Side-chain variants of a minibinder against a fungal SCP2 domain-containing protein

A phenylalanine on one of the target's helices marked the binding site, standing at one end of a broad hydrophobic surface bordered by polar and charged side chains. The target was a fungal SCP2 domain-containing protein, and the binder was a 63-residue design with two helices at the interface.

Target sequence: MSDLKVDGFKASEIIAQLRVAFDGFTDAQRQSQIKKTNGVFELRITNGNKQEAVWTIDMKEKGAVYKGPAQSKPGVVLVMSDDTFVNLSEGKLDGQKAFMTGKLKTKGNAMLAVKLTPLLEIAKAKAKL

Starting binder: SSVLKALKLFEIFLKAFVTGLYKRGLLGAKSKKTKRELRRAYRKFKRADKKFEREFDEAVAAE

All structures and effects on binding came from a model's predictions and scoring, not from measurement.

The binder's first helix ran from target Ile14 and Gln17 across to that phenylalanine, Phe99. Its second helix lay along the target stretch from Val114 to Lys128. Each variant was made from, and compared with, the best design so far, here called the parent sequence. All edits were to the binder.

1. F17I+F45K altered both helices. Phe17 had rested against target Leu78, Phe99, Leu104, Thr106 and Ala113, and Phe45 against Val114 and Thr117. Predicted affinity decreased, and the edits were dropped. Ile17 only grazed most of the old ring's partners, while Lys45 just reached target Thr117. Poorer hydrophobic packing was the likely cause, although the share of each edit could not be separated.

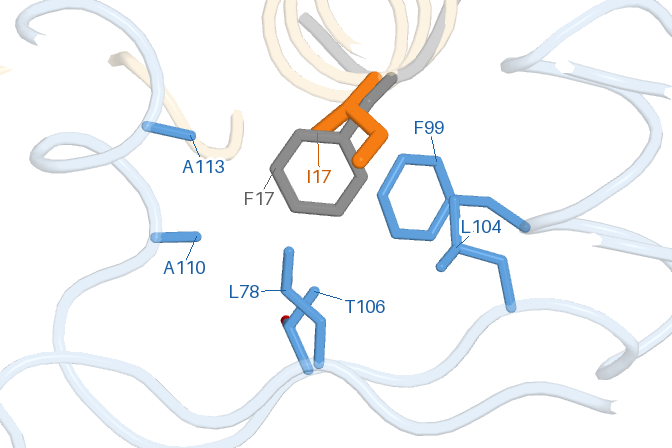
F17I, with the old side chain in gray, the new one in orange, and target Leu78, Phe99, Leu104, Thr106, Ala110 and Ala113 in blue. Each close-up shows one of several predicted models, with close polar atoms joined by dashes; some don't hold up in repeat predictions, and the text doesn't count them.

2. F13V+L27A shortened two side chains on the first helix. Phe13 had sat among target Leu78, Met80, Phe85, Leu88 and Ser89, whereas Leu27 had only brushed Gln96. The variant was inferior by the score. The binder shifted, Val13 kept faint contact with target Leu78, Met80 and Leu88, and Ala27 had no stable partner. Valine probably underfilled the pocket, though L27A may also have contributed.

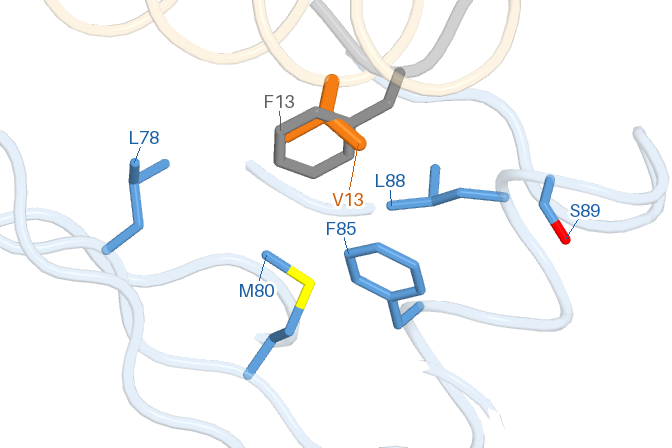
F13V among target Leu78, Met80, Phe85, Leu88 and Ser89.

3. F56Q put a polar amide late in the second helix, where Phe56 had lain against target Lys124. A decrease in predicted affinity followed, so the starting design remained the parent sequence. Gln56 left target Lys124 and only skimmed Lys128. A lysine has a hydrocarbon stem beneath its charge, and glutamine may have covered that stem poorly.

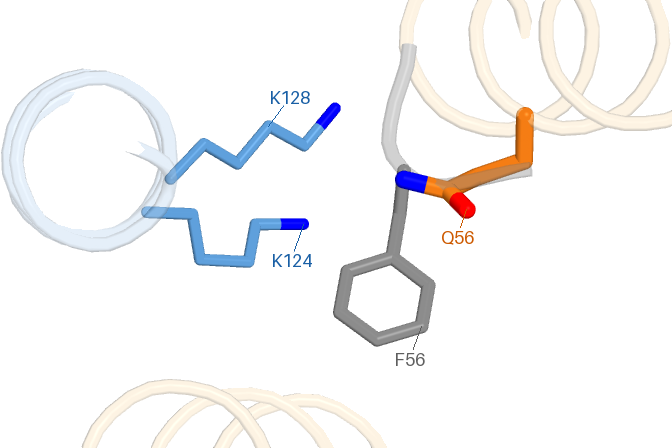
F56Q beside target Lys124 and Lys128.

4. F56L replaced the same ring, the neighbor of target Lys124, with an aliphatic side chain. Predicted affinity increased, and this variant became the parent sequence. Leu56 held the Lys124 contact, while nearby packing rearranged: target Thr117, for example, met binder Phe52 instead of Phe45. Together with the glutamine result, this suggested that position 56 favored a nonpolar group but did not need a ring.

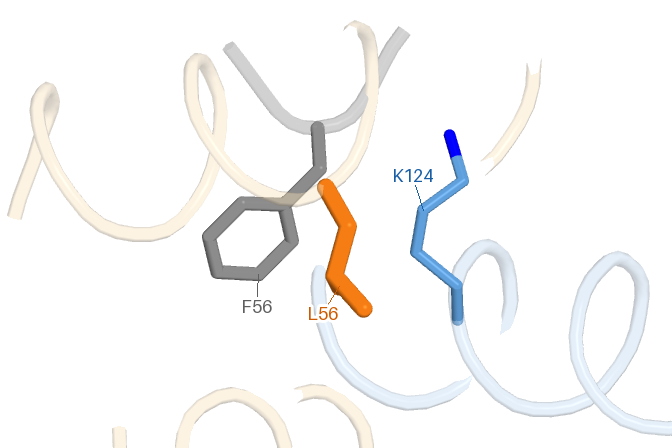
F56L beside target Lys124.

5. I12F introduced a ring on the first helix, where Ile12 had touched target Ser89. The variant was far inferior by the score and was set aside. The binder could no longer be placed reliably on the target, so there were no new contacts to interpret. A bulky, rigid side chain may have been hard to fit at this polar edge of the site.

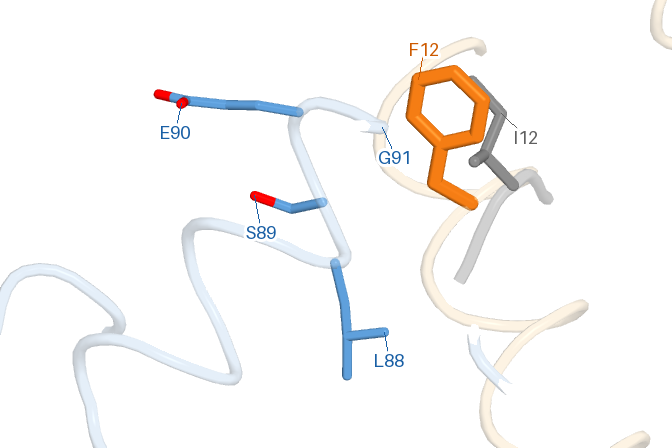
I12F near target Leu88, Ser89, Glu90 and Gly91.

6. F52L exchanged a second-helix ring that had contacted target Thr117, Leu120, Glu121 and Lys124. This variant proved superior by the score, and the edit was carried forward with F56L. Leu52 retained target Thr117, Leu120 and Glu121 but released Lys124, against which binder Glu55 now settled. Leucine, which suits helices well, may have fitted more comfortably here, even though Glu55 also came near the like charge of target Glu121.

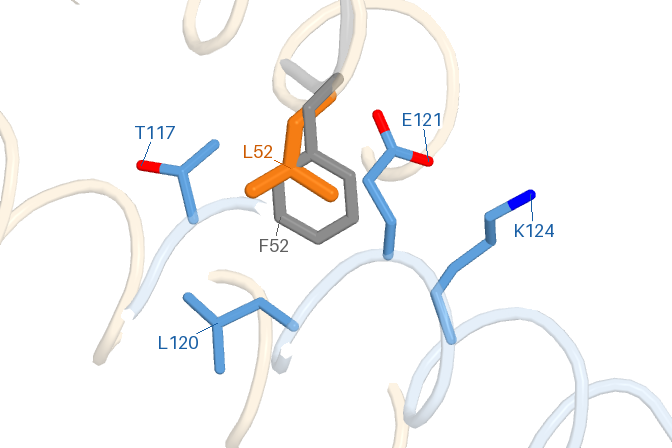
F52L with target Thr117, Leu120, Glu121 and Lys124.

7. F13L made the same exchange on the first helix, in the pocket where Phe13 had met target Leu78, Met80, Phe85, Leu88 and Ser89. Predicted affinity decreased sharply, and Phe13 was kept. In a shifted pose, Leu13 gained target Leu18 but no longer reached the strand residues Leu78 and Met80. Hydrophobicity alone was apparently not enough: as with valine, the side chain seemed too small to span the pocket.

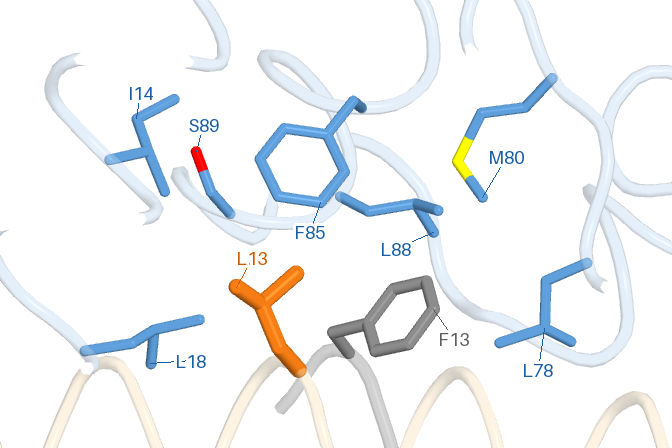
F13L among target Ile14, Leu18, Leu78, Met80, Phe85, Leu88 and Ser89.

8. I12K+L21A combined two first-helix edits. Ile12 had leaned on target Ser89, and Leu21 on Phe99, Ala110 and Met111. The pair increased predicted affinity, and both edits entered the parent sequence. Lys12 stayed against target Ser89 and added a hydrogen bond to the backbone of Glu90. Ala21 touched only target Phe99, while binder Tyr22 took up contact with target Met111. A flexible polar side chain plausibly suited the edge of the site, but neither edit was tested alone.

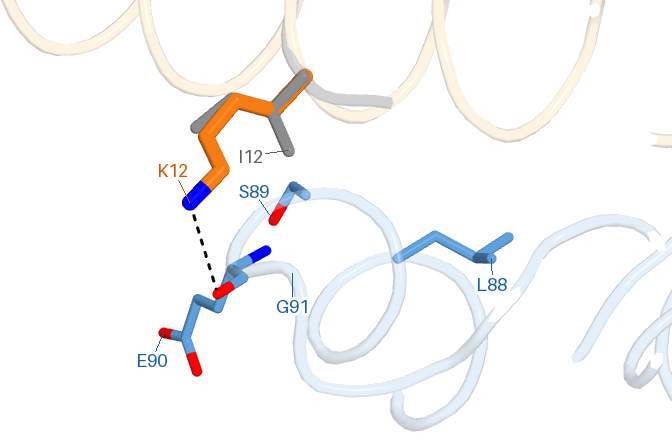
I12K near target Leu88, Ser89, Glu90 and Gly91.

9. L27F enlarged a residue late in the first helix, where Leu27 had made no lasting contact with the target. Predicted affinity was essentially unchanged, and leucine stayed. Phe27 found no steady partner either, so the position probably lay too far from the target for a ring to matter.

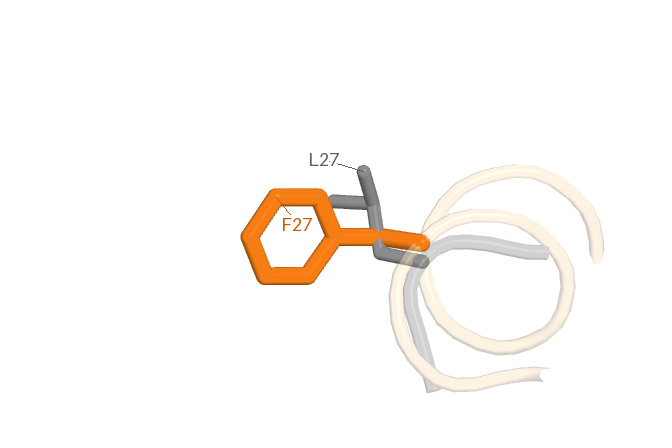
L27F, with no target residue close enough to be drawn.

10. A6R+L7P changed adjacent residues early in the first helix. Ala6 had fitted against target Ile14 and Gln17, and Leu7 against Ala123 and Lys124. By the score, the result was greatly inferior to the parent sequence. The binder moved, leaving Arg6 without a stable partner and Pro7 in weak contact with target Gln17 and Lys126. Binder Ser2 also lost its hydrogen bond to target Gln17. Proline could have distorted the helix, arginine could have been too large for alanine's space, or both.

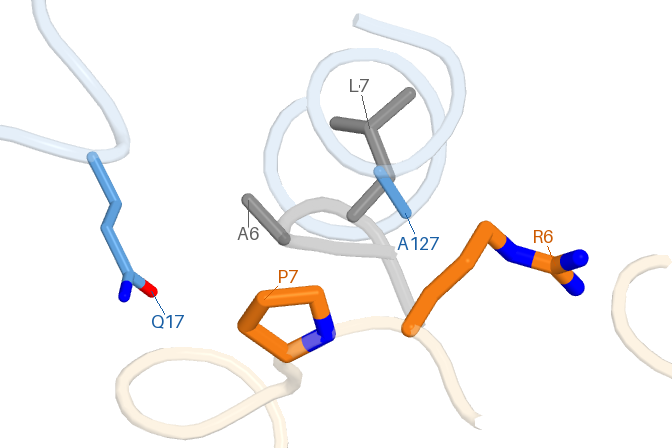
A6R+L7P near target Gln17 and Ala127, with the old binder laid onto the new pose.

11. F13K+D49H placed one edit in each helix. Phe13 had occupied the pocket around target Leu78, Met80 and Phe85, while Asp49 had lightly touched Thr117. There was a large decrease in predicted affinity, and neither edit was kept. No dependable binding pose emerged. The cost of burying a charge among nonpolar residues was the likeliest explanation, in keeping with the other edits at position 13, but an effect of D49H could not be excluded.

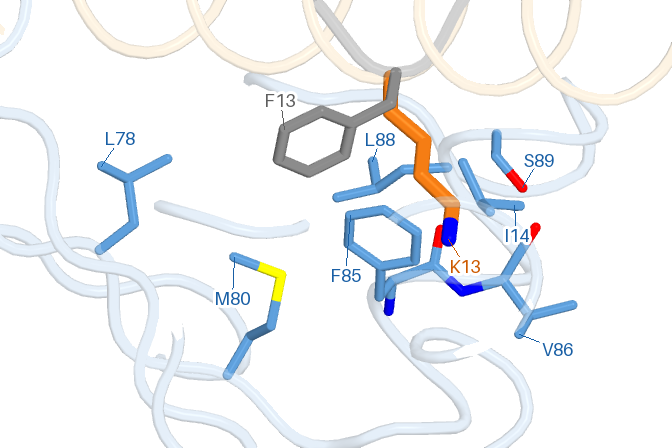
F13K laid onto the earlier design's pose, among target residues including Leu78, Met80, Phe85 and Leu88.

12. L9R brought a positive charge to the first helix, where Leu9 had contacted target Ile14 and Ser89. The variant scored about level with the parent sequence and was not adopted. Arg9 kept target Ile14 and lost Ser89. Its hydrocarbon stem may have stood in for leucine, with the charged tip free to face solvent.

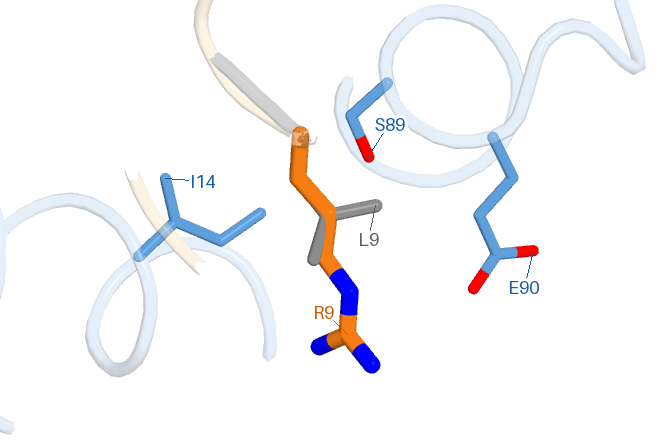
L9R with target Ile14, Ser89 and Glu90.

13. K12Q removed the charge of Lys12, which had lain on target Ser89 and hydrogen-bonded to the Glu90 backbone. Predicted affinity held about steady, and lysine was retained. Gln12 also lay on target Ser89 and bonded to that residue's backbone instead. A flexible hydrogen-bond donor therefore seemed sufficient here, with or without a positive charge.

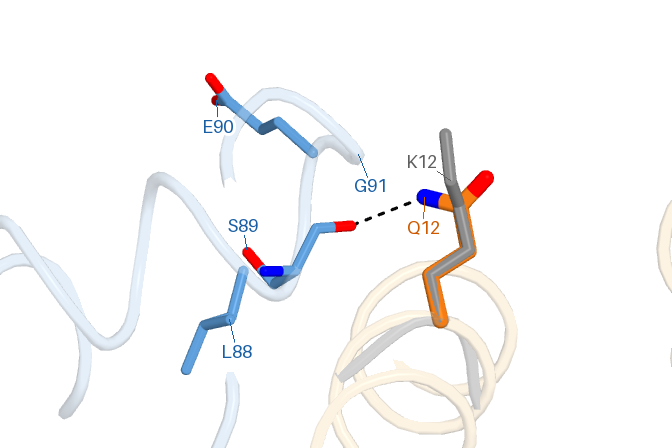
K12Q near target Leu88, Ser89, Glu90 and Gly91.

14. F45Y added a hydroxyl to the second-helix ring that had covered target Val114. The variant was neither clearly superior nor inferior by the score, so the parent sequence stood. Tyr45 still covered target Val114, although binder Phe10 lost touch with target Phe85. The shared aromatic ring presumably did the same job in both designs.

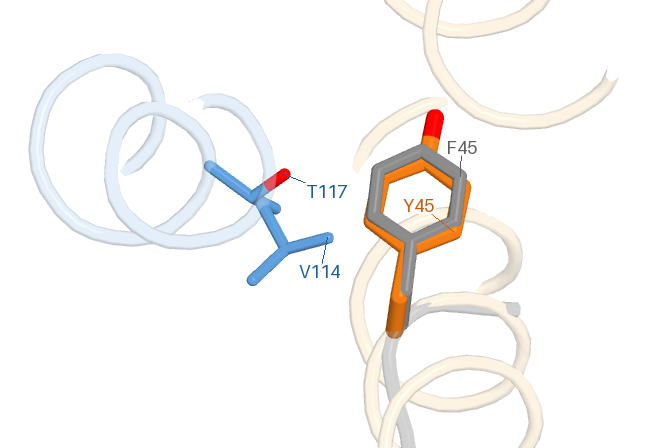
F45Y beside target Val114 and Thr117.

15. F45M substituted a flexible, sulfur-containing chain for the same ring over target Val114. Predicted affinity decreased steeply, and the edit was discarded. Met45 lay against target Thr117 instead. Elsewhere, binder Lys51 lost a salt bridge to target Glu121, and binder Phe10 lost target Leu116. Given that tyrosine was tolerated, a flat ring on Val114 may have helped to keep the second helix in position.

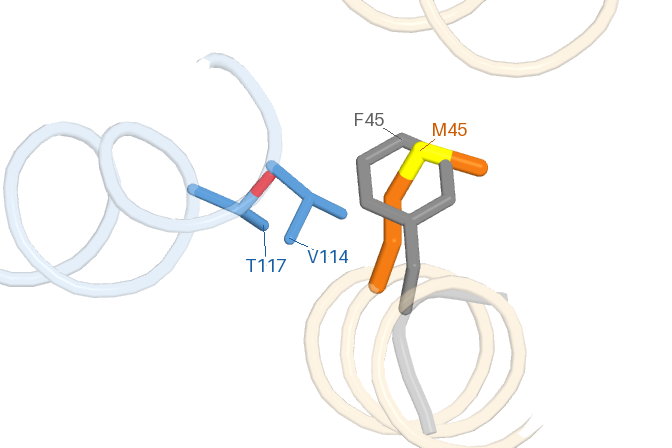
F45M beside target Val114 and Thr117.

16. R24E reversed a charge on the first helix, where Arg24 had rested on target Phe99 and hydrogen-bonded to Thr106. Little changed in predicted affinity, and arginine remained. Glu24 preserved the contact with target Phe99 and both touched and hydrogen-bonded to Gln96. Because these partners were all uncharged, one polar contact could probably replace the other.

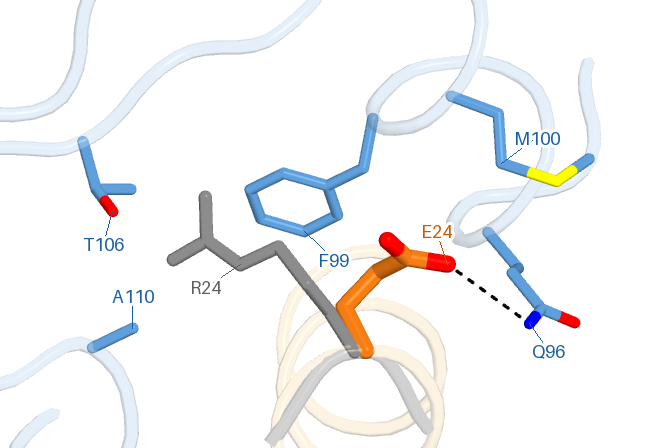
R24E with target Gln96, Phe99, Met100, Thr106 and Ala110.

17. Y22S removed a first-helix ring that had lain against target Met111. By the score, the variant was comparable to the parent sequence, which was kept. Ser22 had no persistent target contact, but new contacts appeared elsewhere, including binder Phe13 with target Leu43. Either the tyrosine had contributed little or these adjustments made up for it.

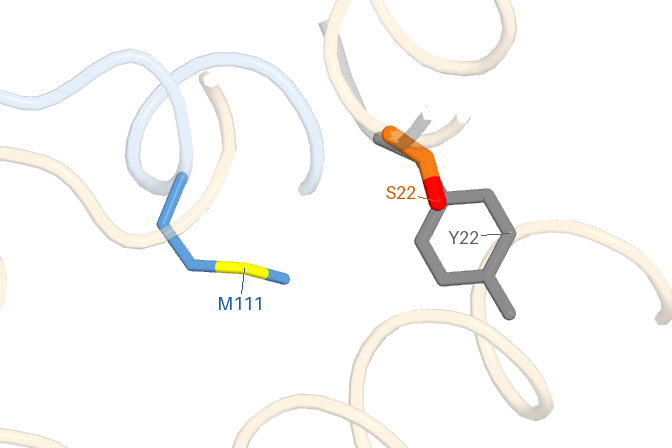
Y22S beside target Met111.

18. L9Y+A16G enlarged one first-helix side chain and removed another. Leu9 had met target Ile14 and Ser89, and Ala16 had met Leu88. Predicted affinity stayed roughly the same, and the pair was not carried forward. Tyr9 kept leucine's partners and added target Glu90, while Gly16 only brushed Leu88 and Gly95. Both edits may have been neutral, or a gain at one may have masked a loss at the other.

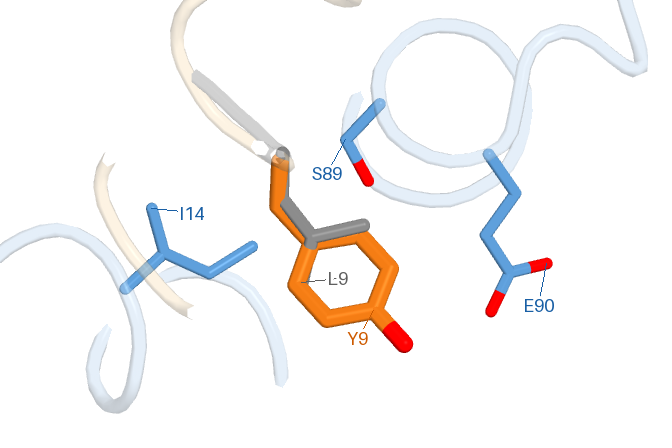
L9Y with target Ile14, Ser89 and Glu90.

The best design overall was variant 8, which carried I12K+L21A+F52L+F56L. It was far superior to the starting design by the score, and its interface was predicted with confidence.

Final binder: SSVLKALKLFEKFLKAFVTGAYKRGLLGAKSKKTKRELRRAYRKFKRADKKLERELDEAVAAE

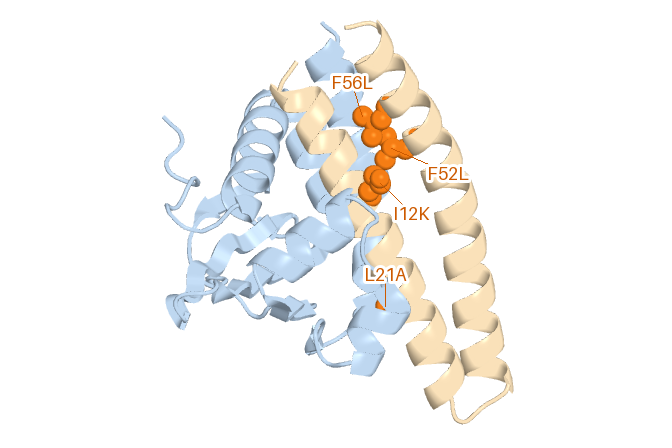
The whole final complex, with the target in pale blue, the binder in pale orange and the side chains that differ from the start as orange spheres.

The predictions favored a binder whose first helix laid large hydrophobic side chains across the center of the site. Binder Phe13, spanning the pocket from target Leu78 and Met80 to Phe85 and Leu88, had the clearest support. Binder Phe17 sat by target Phe99 and Leu104 but was changed only in a paired edit, and the roles of binder Phe10, Leu14 and Val18 were inferred from contacts alone. On the second helix, the preferred arrangement was an aromatic ring at position 45 over target Val114, with leucines at 52 and 56 along the target helix from Thr117 to Lys124.

At the edge of the site, the predictions favored lysine or glutamine at binder position 12, donating a hydrogen bond to the target backbone, in designs that also carried Ala21. Binder positions 9, 22, 24 and 27 tolerated the replacements tried. The changes to avoid, by the score, were a smaller or charged residue at 13, phenylalanine at 12, loss of the ring at 45, glutamine at 56, and arginine at 6 combined with proline at 7.